# Mutating a minibinder against an FCP1 homology domain

The target is an FCP1 homology domain-containing protein from Burkholderiales.

Target sequence: MSNRPVILLDFDDVIVLNRPGEFGGFHVPATQVLVEALTEHGAQVVITTSWLRFMMREAFQNLFTNTGLEVLSKNMHDAWEAPQNRGETRAQAIDRWLAAHHRGEPYVILDDELSGTGLLRSVHDRRGRLVLCKENVGLHQGHMAAIRAALSRPSDRRASRRGTTPL

Starting binder: GAGWEKIFNEEELELFYKLLRRLLKALKTNPDLKKIVKKAKETGDYEEIIKIIKEAMKDNPDLLDKILKKKGNELMKEIAELLAYIV

Backbone model:
């Protein structure tokens, strides 16, 4: 089993700003944060975006490679996707993925306030595993401290649970 | 979430994603369409891909009308660029 941390990655309003007339690639400040976090922690990516409804693994790999993000293509988890079944919330899709594939490694959920609404005040949020990006803003350097905290091993004896409160 | 969820209800979204999947398959497997994609990326001119999208949507005019009402060909160009980058 890989011990590498996991980044559960949404696209829209995280690394893609869906402004009509502006999609010509990923939002570079956001992808710089993502790539830095991924490389710094040796993390793997699991795709959660609704783009899973029309894209398979190869399509994401091509998208990443063709937009200068080959490091993401090379670091997709073996169980690389967490699609939402019909009627499912984002939180339910993530919980299903974690139940099947998570083996105790650190993880962080990168989502936006709209699709990630059900994650707010969830166990993931209370344990410091959730980063919610604002609509039309996306991932930025101000999120890095929370990402690092989630992807680092907790300093852990069970006497301390301070790391479960979101910063 | 995708911005298309703001344009389409769930039934329309399913149909739109089926059309996108069919388009992606055609763009990846048809040599003539592959050349169109390569030319579009090299020149920045996505009009041929936009025409392919419109043709694929011709039996679903309500979907096409909603895209065009939102921002005309600019949203179509965004869809065309995305398809070109993922094939």
């Amino acid at each position: 089993m890989s011990n590498r941390p996991v980044i559960l990655l949404d696209f829209d309003d995280v690394i893609v700003l869906n402004r009509p007339g502006e999609f010509g690639g990923f939002h570079v400040p956001a992808t710089q944060v993502l790539v830095e976090a991924l490389t710094e922690h040796g993390a793997q990516v699991v795709i959660t975006t609704s783009w899973l409804r029309f894209m398979m693994r190869e399509a994401f790999q091509n998208l990443f490679t063709n937009t200068g993000l080959e490091v993401l293509s090379k670091n997709m988890h073996d169980a690389w996707e967490a699609p939402q079944n019909r009627g499912e919330t984002r939180a339910q899709a993530i919980d299903r993925w974690l139940a099947a594939h998570h083996r105790g490694e650190p993880y962080v959920i990168l989502d936006d306030e709209l699709s990630g609404t059900g994650l707010l005040r969830s166990v993931h949020d209370r344990r410091g595993r959730l980063v919610l990006c604002k609509e039309n803003v996306g991932l930025h350097q101000g999120h890095m401290a929370a990402i690092r905290a989630a992807l680092s091993r907790p300093s852990d004896r069970r006497a301390s649970r301070r790391g479960t409160t979101p910063l | 979430g995708a911005g298309w969820e703001k344009i389409f209800n769930e039934e329309e979204l399913e149909l739109f994603y089926k059309l996108l999947r069919r388009l992606l398959k055609a763009l990846k497997t048809n040599p003539d369409l592959k050349k169109i994609v390569k030319k579009a990326k090299e020149t920045g001119d996505y009009e041929e891909i936009i025409k392919i999208i419109k043709e694929a949507m011709k039996d679903n005019p309500d979907l096409l009308d909603k895209i065009l009402k939102k921002k005309g060909n600019e949203l179509m160009k965004e869809i065309a660029e995305l398809l070109a980058y993922i094939v």

All structures and binding effects here are predictions rather than measurements, and may be mistaken.

## 1. E81R

When E81R is introduced into the starting binder, predicted binding improves. Both side chains only graze target F23 and G24 from helix 6, so direct contacts do not explain the gain. This mutant becomes the parent sequence.

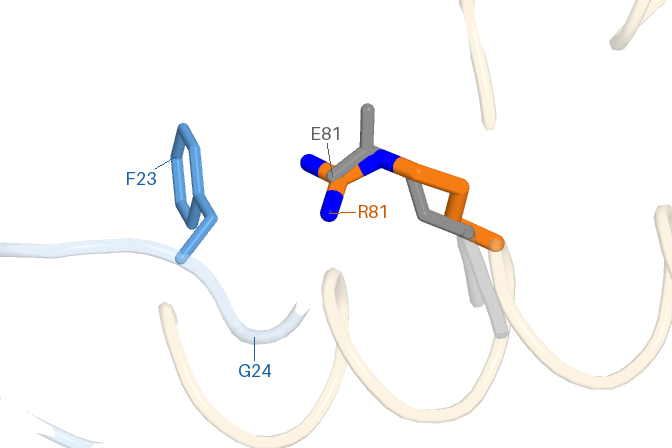
E81R near target F23 and G24, with the old side chain gray, the new one orange and target residues blue. Dashes in these pictures mark polar contacts in a single prediction; only those that persist from model to model count as bonds in the text.

## 2. L13W

Introduced into the parent sequence, L13W produces a large loss in predicted binding. In helix 2, leucine brushes target R53, whereas tryptophan makes no lasting contact. Binder W4 also leaves target F54, suggesting that the bulky ring disturbs nearby packing. The mutation is dropped.

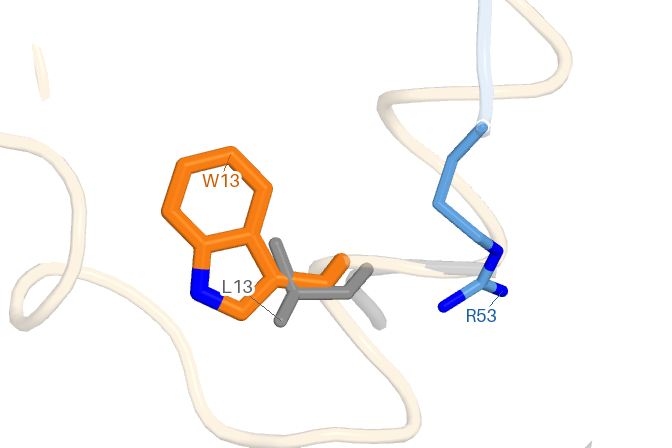
L13W with target R53.

## 3. G1L, L20I, L82P

Together, G1L, L20I and L82P appear severely detrimental to predicted binding. In the parent, G1 skims target D12, L20 rests on target F54, and L82 nestles against target W51, F54 and L63. The mutant cannot be reliably placed on the target. Proline may disrupt helix 6, though its effect is not isolated. The parent stays.

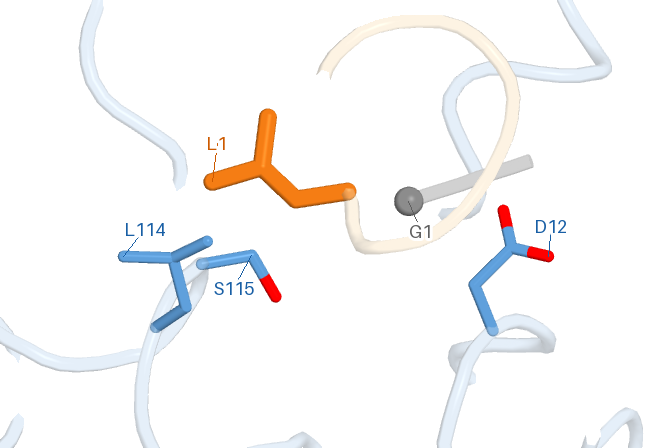
G1L with target D12, L114 and S115.

## 4. L13I, E14F, R81F

When L13I, E14F and R81F enter the parent sequence, predicted binding declines sharply. I13 still brushes target R53 and F81 settles against target G24, but the salt bridges from binder E14 to target R86 and binder E10 to target R53 disappear. Blame cannot be apportioned, and none is kept.

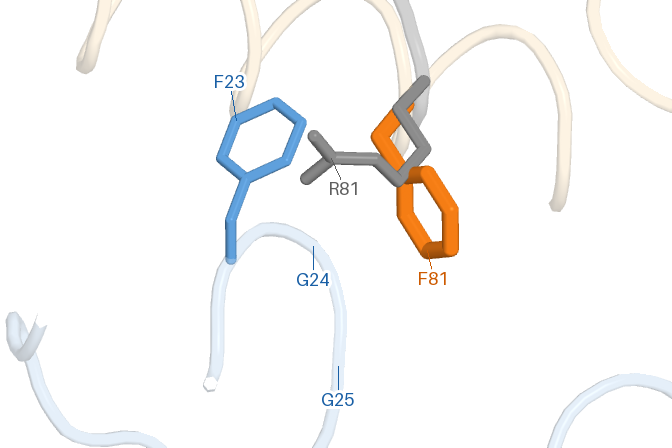
R81F with target F23, G24 and G25.

## 5. L13A, E14A, V87F

Introduced together, L13A, E14A and V87F produce a large loss in computed binding. A13 loses touch with the target, A14 cannot bridge to target R86, and terminal F87 gains a backbone hydrogen bond to target N62. Every replacement of L13 so far accompanies a steep decline, hinting at a structural role. The parent is unchanged.

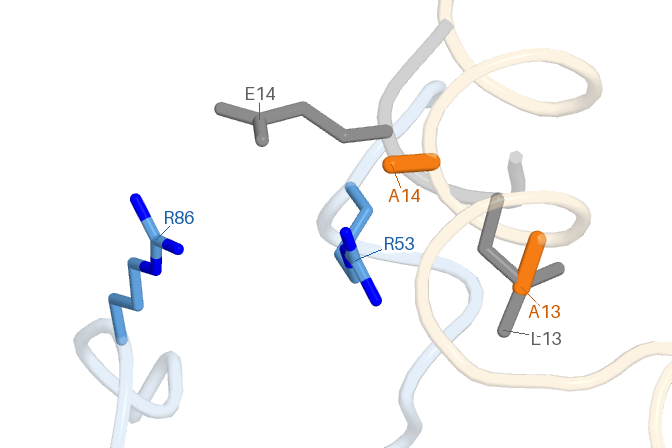
E14A and L13A with target R53 and R86.

## 6. Y17E, R21M

Y17E with R21M appears detrimental to predicted binding. Both helix 2 positions stay against target F54, and E17 adds a salt bridge to target R53. However, M21 cannot make arginine's hydrogen bond to the R53 backbone, and binder E10 and E14 lose their salt bridges. E17 may simply compete with E10. Both mutations are discarded.

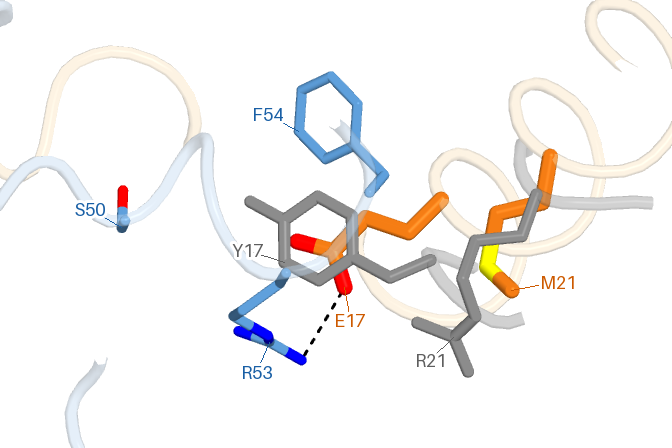
Y17E and R21M with target S50, R53 and F54.

## 7. L82S

When L82S is introduced, modelled binding declines. Serine trades leucine's packing against target W51, F54 and L63 for a hydrogen bond to the target G24 backbone. A small polar group probably leaves this hydrophobic patch underfilled, so leucine stays.

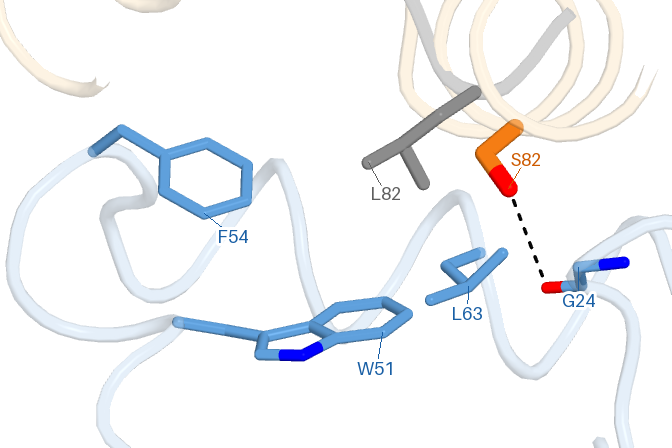
L82S with target G24, W51, F54 and L63.

## 8. E14A

Introduced alone, E14A produces essentially no net change in predicted binding. Alanine gives up the salt bridge to target R86 and only grazes target R53, so that bridge seems dispensable. This points to L13A, V87F or the combination as the problem in mutant 5. The parent keeps E14.

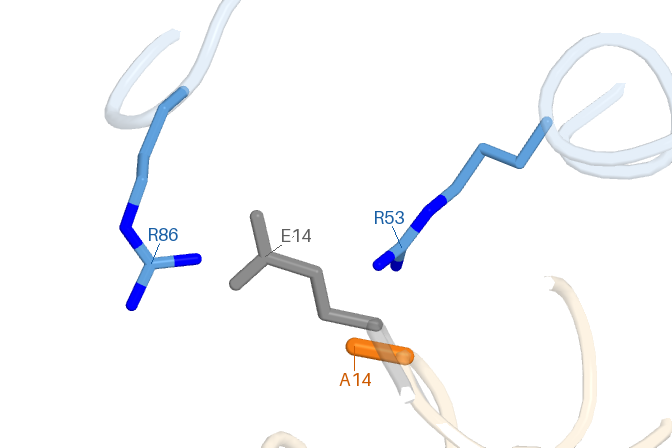
E14A with target R53 and R86.

## 9. L20H, I86L

L20H with I86L appears strongly detrimental to predicted binding. H20 makes only glancing contact with target F54, while L86, in helix 6, holds target M55 and L63 but releases A59. The binder shifts, and its L82 also leaves F54. Poorer coverage of that ring may explain the loss. Neither mutation is kept.

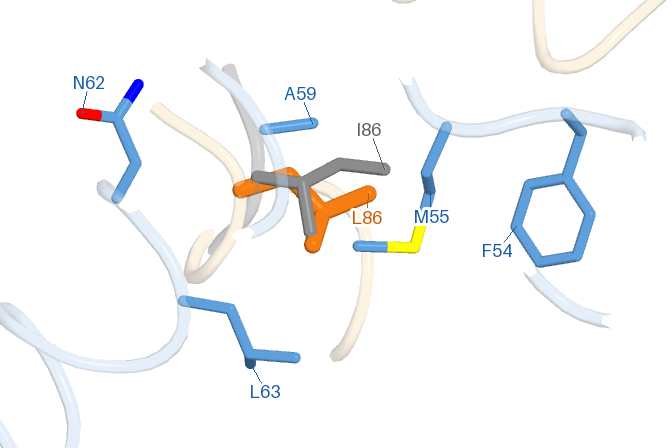
I86L with target F54, M55, A59, N62 and L63.

## 10. L82F

When L82F is introduced, predicted binding declines. Phenylalanine keeps target W51 and F54 and reaches G24, but loses L63, and binder W4 comes off F54. Since serine also fares worse, the site seems to favor leucine's size and shape as well as its hydrophobicity. L82 remains.

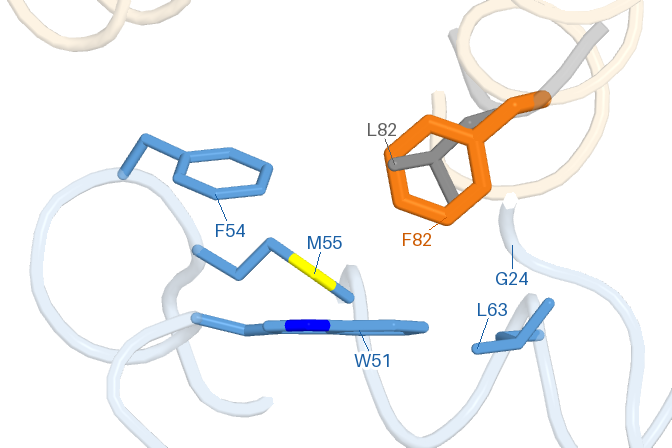
L82F with target G24, W51, F54, M55 and L63.

## 11. A2R, E14D, L20H

Introduced together, A2R, E14D and L20H produce a loss in expected binding. R2 swaps a backbone hydrogen bond to target D12 for salt bridges to target D13 and E135, and D14 pairs with target R53 instead of R86. As the binder shifts, H20 moves to target M55 and M56, and binder L82 leaves target F54. The new charge pairs apparently cannot compensate, and the parent stands.

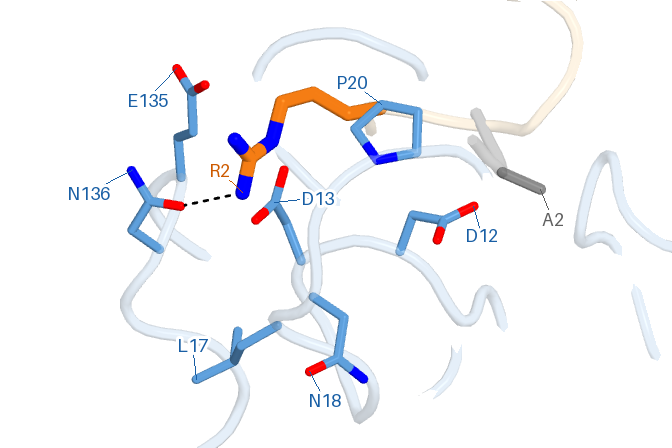
A2R, with the old binder overlaid on the new pose, and target D12, D13, L17, N18, P20, E135 and N136.

## 12. K28R

K28R appears inconsequential for predicted binding. This helix 2 lysine only just reaches target E58, and arginine finds no stable partner. Binder E14 loses its bridge to target R86, again at no evident cost. K28 is retained.

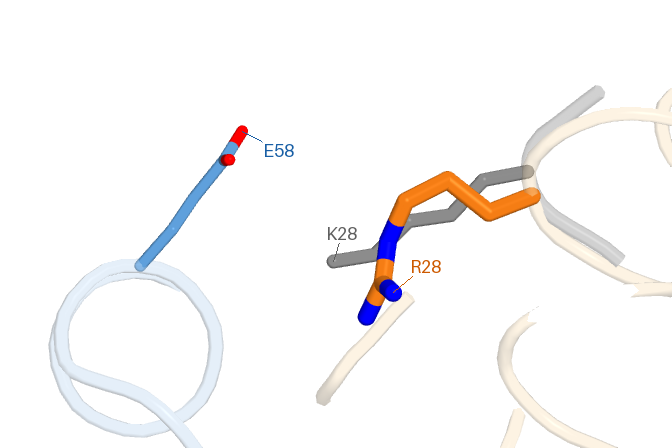
K28R with target E58.

## 13. E10Q, L20W, R81W

When E10Q, L20W and R81W are introduced, predicted binding declines. Neutral Q10 forfeits the salt bridge to target R53. W20 stays on target F54, and W81 spreads over target G24, G25, F26 and L63, but the binder shifts and its R21 leaves F54. The added bulk may displace existing contacts. All are dropped.

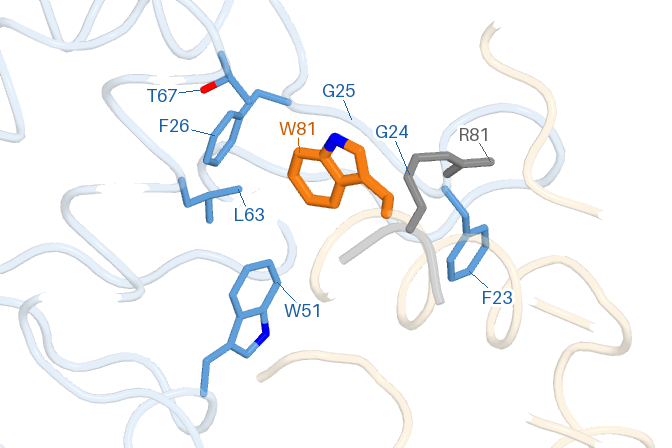
R81W with target F23, G24, G25, F26, W51, L63 and T67.

## 14. E14R, R21E

Introduced into the parent sequence, E14R and R21E produce a loss in modelled binding. R14 cannot pair with the like-charged target R86. E21 still lies against target F54 but lacks the hydrogen bond to the target R53 backbone, and binder W4 leaves F54. That bond is also missing in mutant 6 and may matter, though neither isolates it. The parent stays.

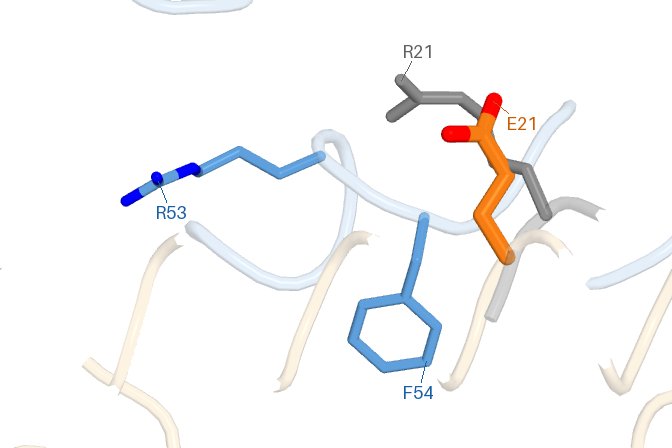
R21E with target R53 and F54.

## 15. G1P, G3A

G1P with G3A appears beneficial to predicted binding. Where the glycines skimmed target D12 and N18, P1 now lies against target L114 and makes a backbone hydrogen bond to N18, while A3, in helix 1, meets target N18 and F23. Binder W4 gains target W51. Replacing flexible glycines plausibly steadies the N-terminus while adding nonpolar surface. The pair shares the credit and joins the parent sequence.

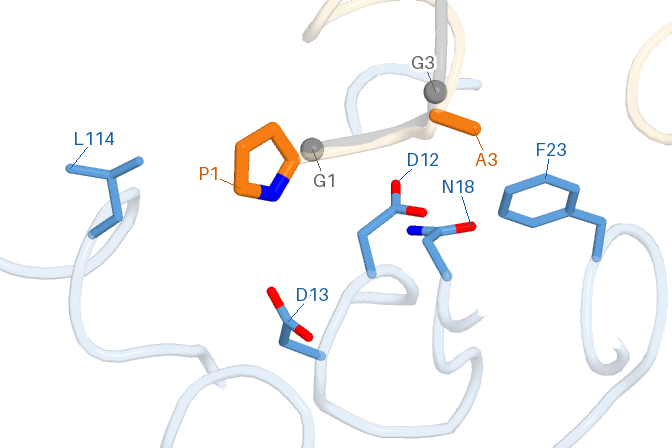
G1P and G3A with target D12, D13, N18, F23 and L114.

## 16. E10F, L20H

When E10F and L20H enter the new parent, predicted binding declines. F10 loses the salt bridge to target R53 without finding another partner. H20 trades packing on target F54 for contact with M55 and M56 and hydrogen bonds to the target backbone. Either change could be responsible, and neither is kept.

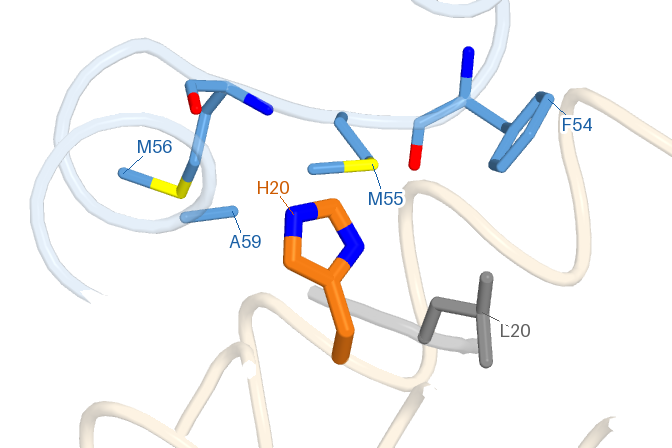
L20H, with the old binder overlaid on the new pose, and target F54, M55, M56 and A59.

## 17. E14D

Introduced alone, E14D produces about no change in computed binding. Aspartate preserves the salt bridges that glutamate makes to target R53 and R86 in this parent, although binder A3 slips off target F23. Position 14 again looks tolerant, and E14 stays.

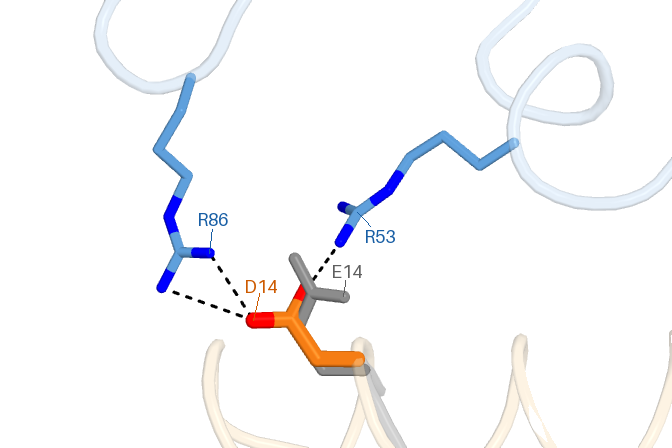
E14D with target R53 and R86.

## 18. F8L, K71E, E78G

F8L, K71E and E78G together appear beneficial to predicted binding. Loop position 8 stays clear of the target. In helix 5, E71 reaches target P20 and F23, where lysine had no steady contact, while G78 in helix 6 gives up most of glutamate's contact with target F23 and G24. Binder I86 loses target L63, and binder V87 its hydrogen bond to target N62. The contacts do not clearly explain the gain, and all three mutations are carried forward.

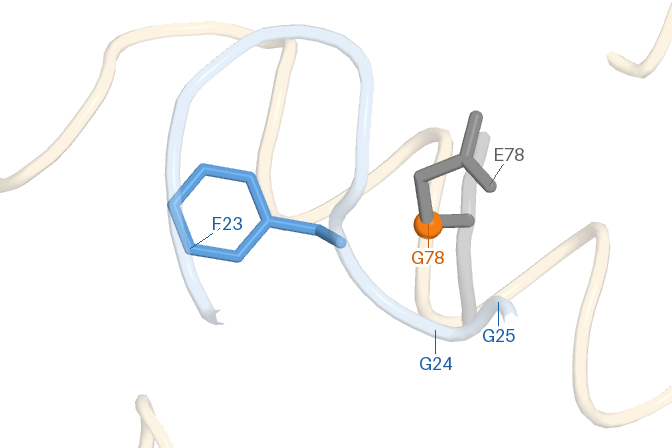
E78G with target F23, G24 and G25.

## The resulting design

Mutant 18 is the best overall, carrying G1P, G3A, F8L, K71E, E78G and E81R. It is predicted to bind far better than the starting design, with a confidently modelled interface.

Final binder: PAAWEKILNEEELELFYKLLRRLLKALKTNPDLKKIVKKAKETGDYEEIIKIIKEAMKDNPDLLDKILKKEGNELMKGIARLLAYIV

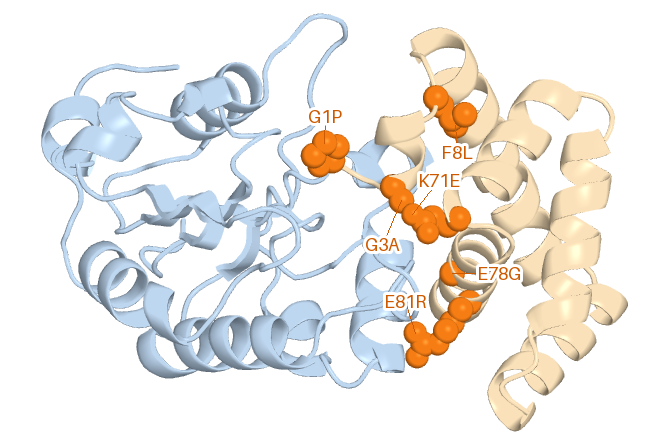
The final complex, with the target pale blue, the binder pale orange and side chains that differ from the start as orange spheres.

## What this target wants

The predictions favor close coverage of target F54 by binder W4, Y17, L20, R21 and L82. Leucine suits position 82, also meeting target W51 and L63, while binder I86 covers target M55 and A59. Around target N18, P20, F23 and L114, they favor P1 with A3, and E71 alongside L8 and G78. Arginine is preferred to glutamate at binder position 81.

Among polar contacts, the better designs keep binder E10 paired with target R53 and binder R21 bonded to its backbone, though neither is tested alone. Binder position 14 tolerates alanine or aspartate, and 28 tolerates arginine.

The predictions argue against serine or phenylalanine at binder position 82 and tryptophan at 13. More tentatively, they discourage any replacement of L13 or L20, proline within helix 6, and new bulk or charge pairs that come at the expense of packing on target F54.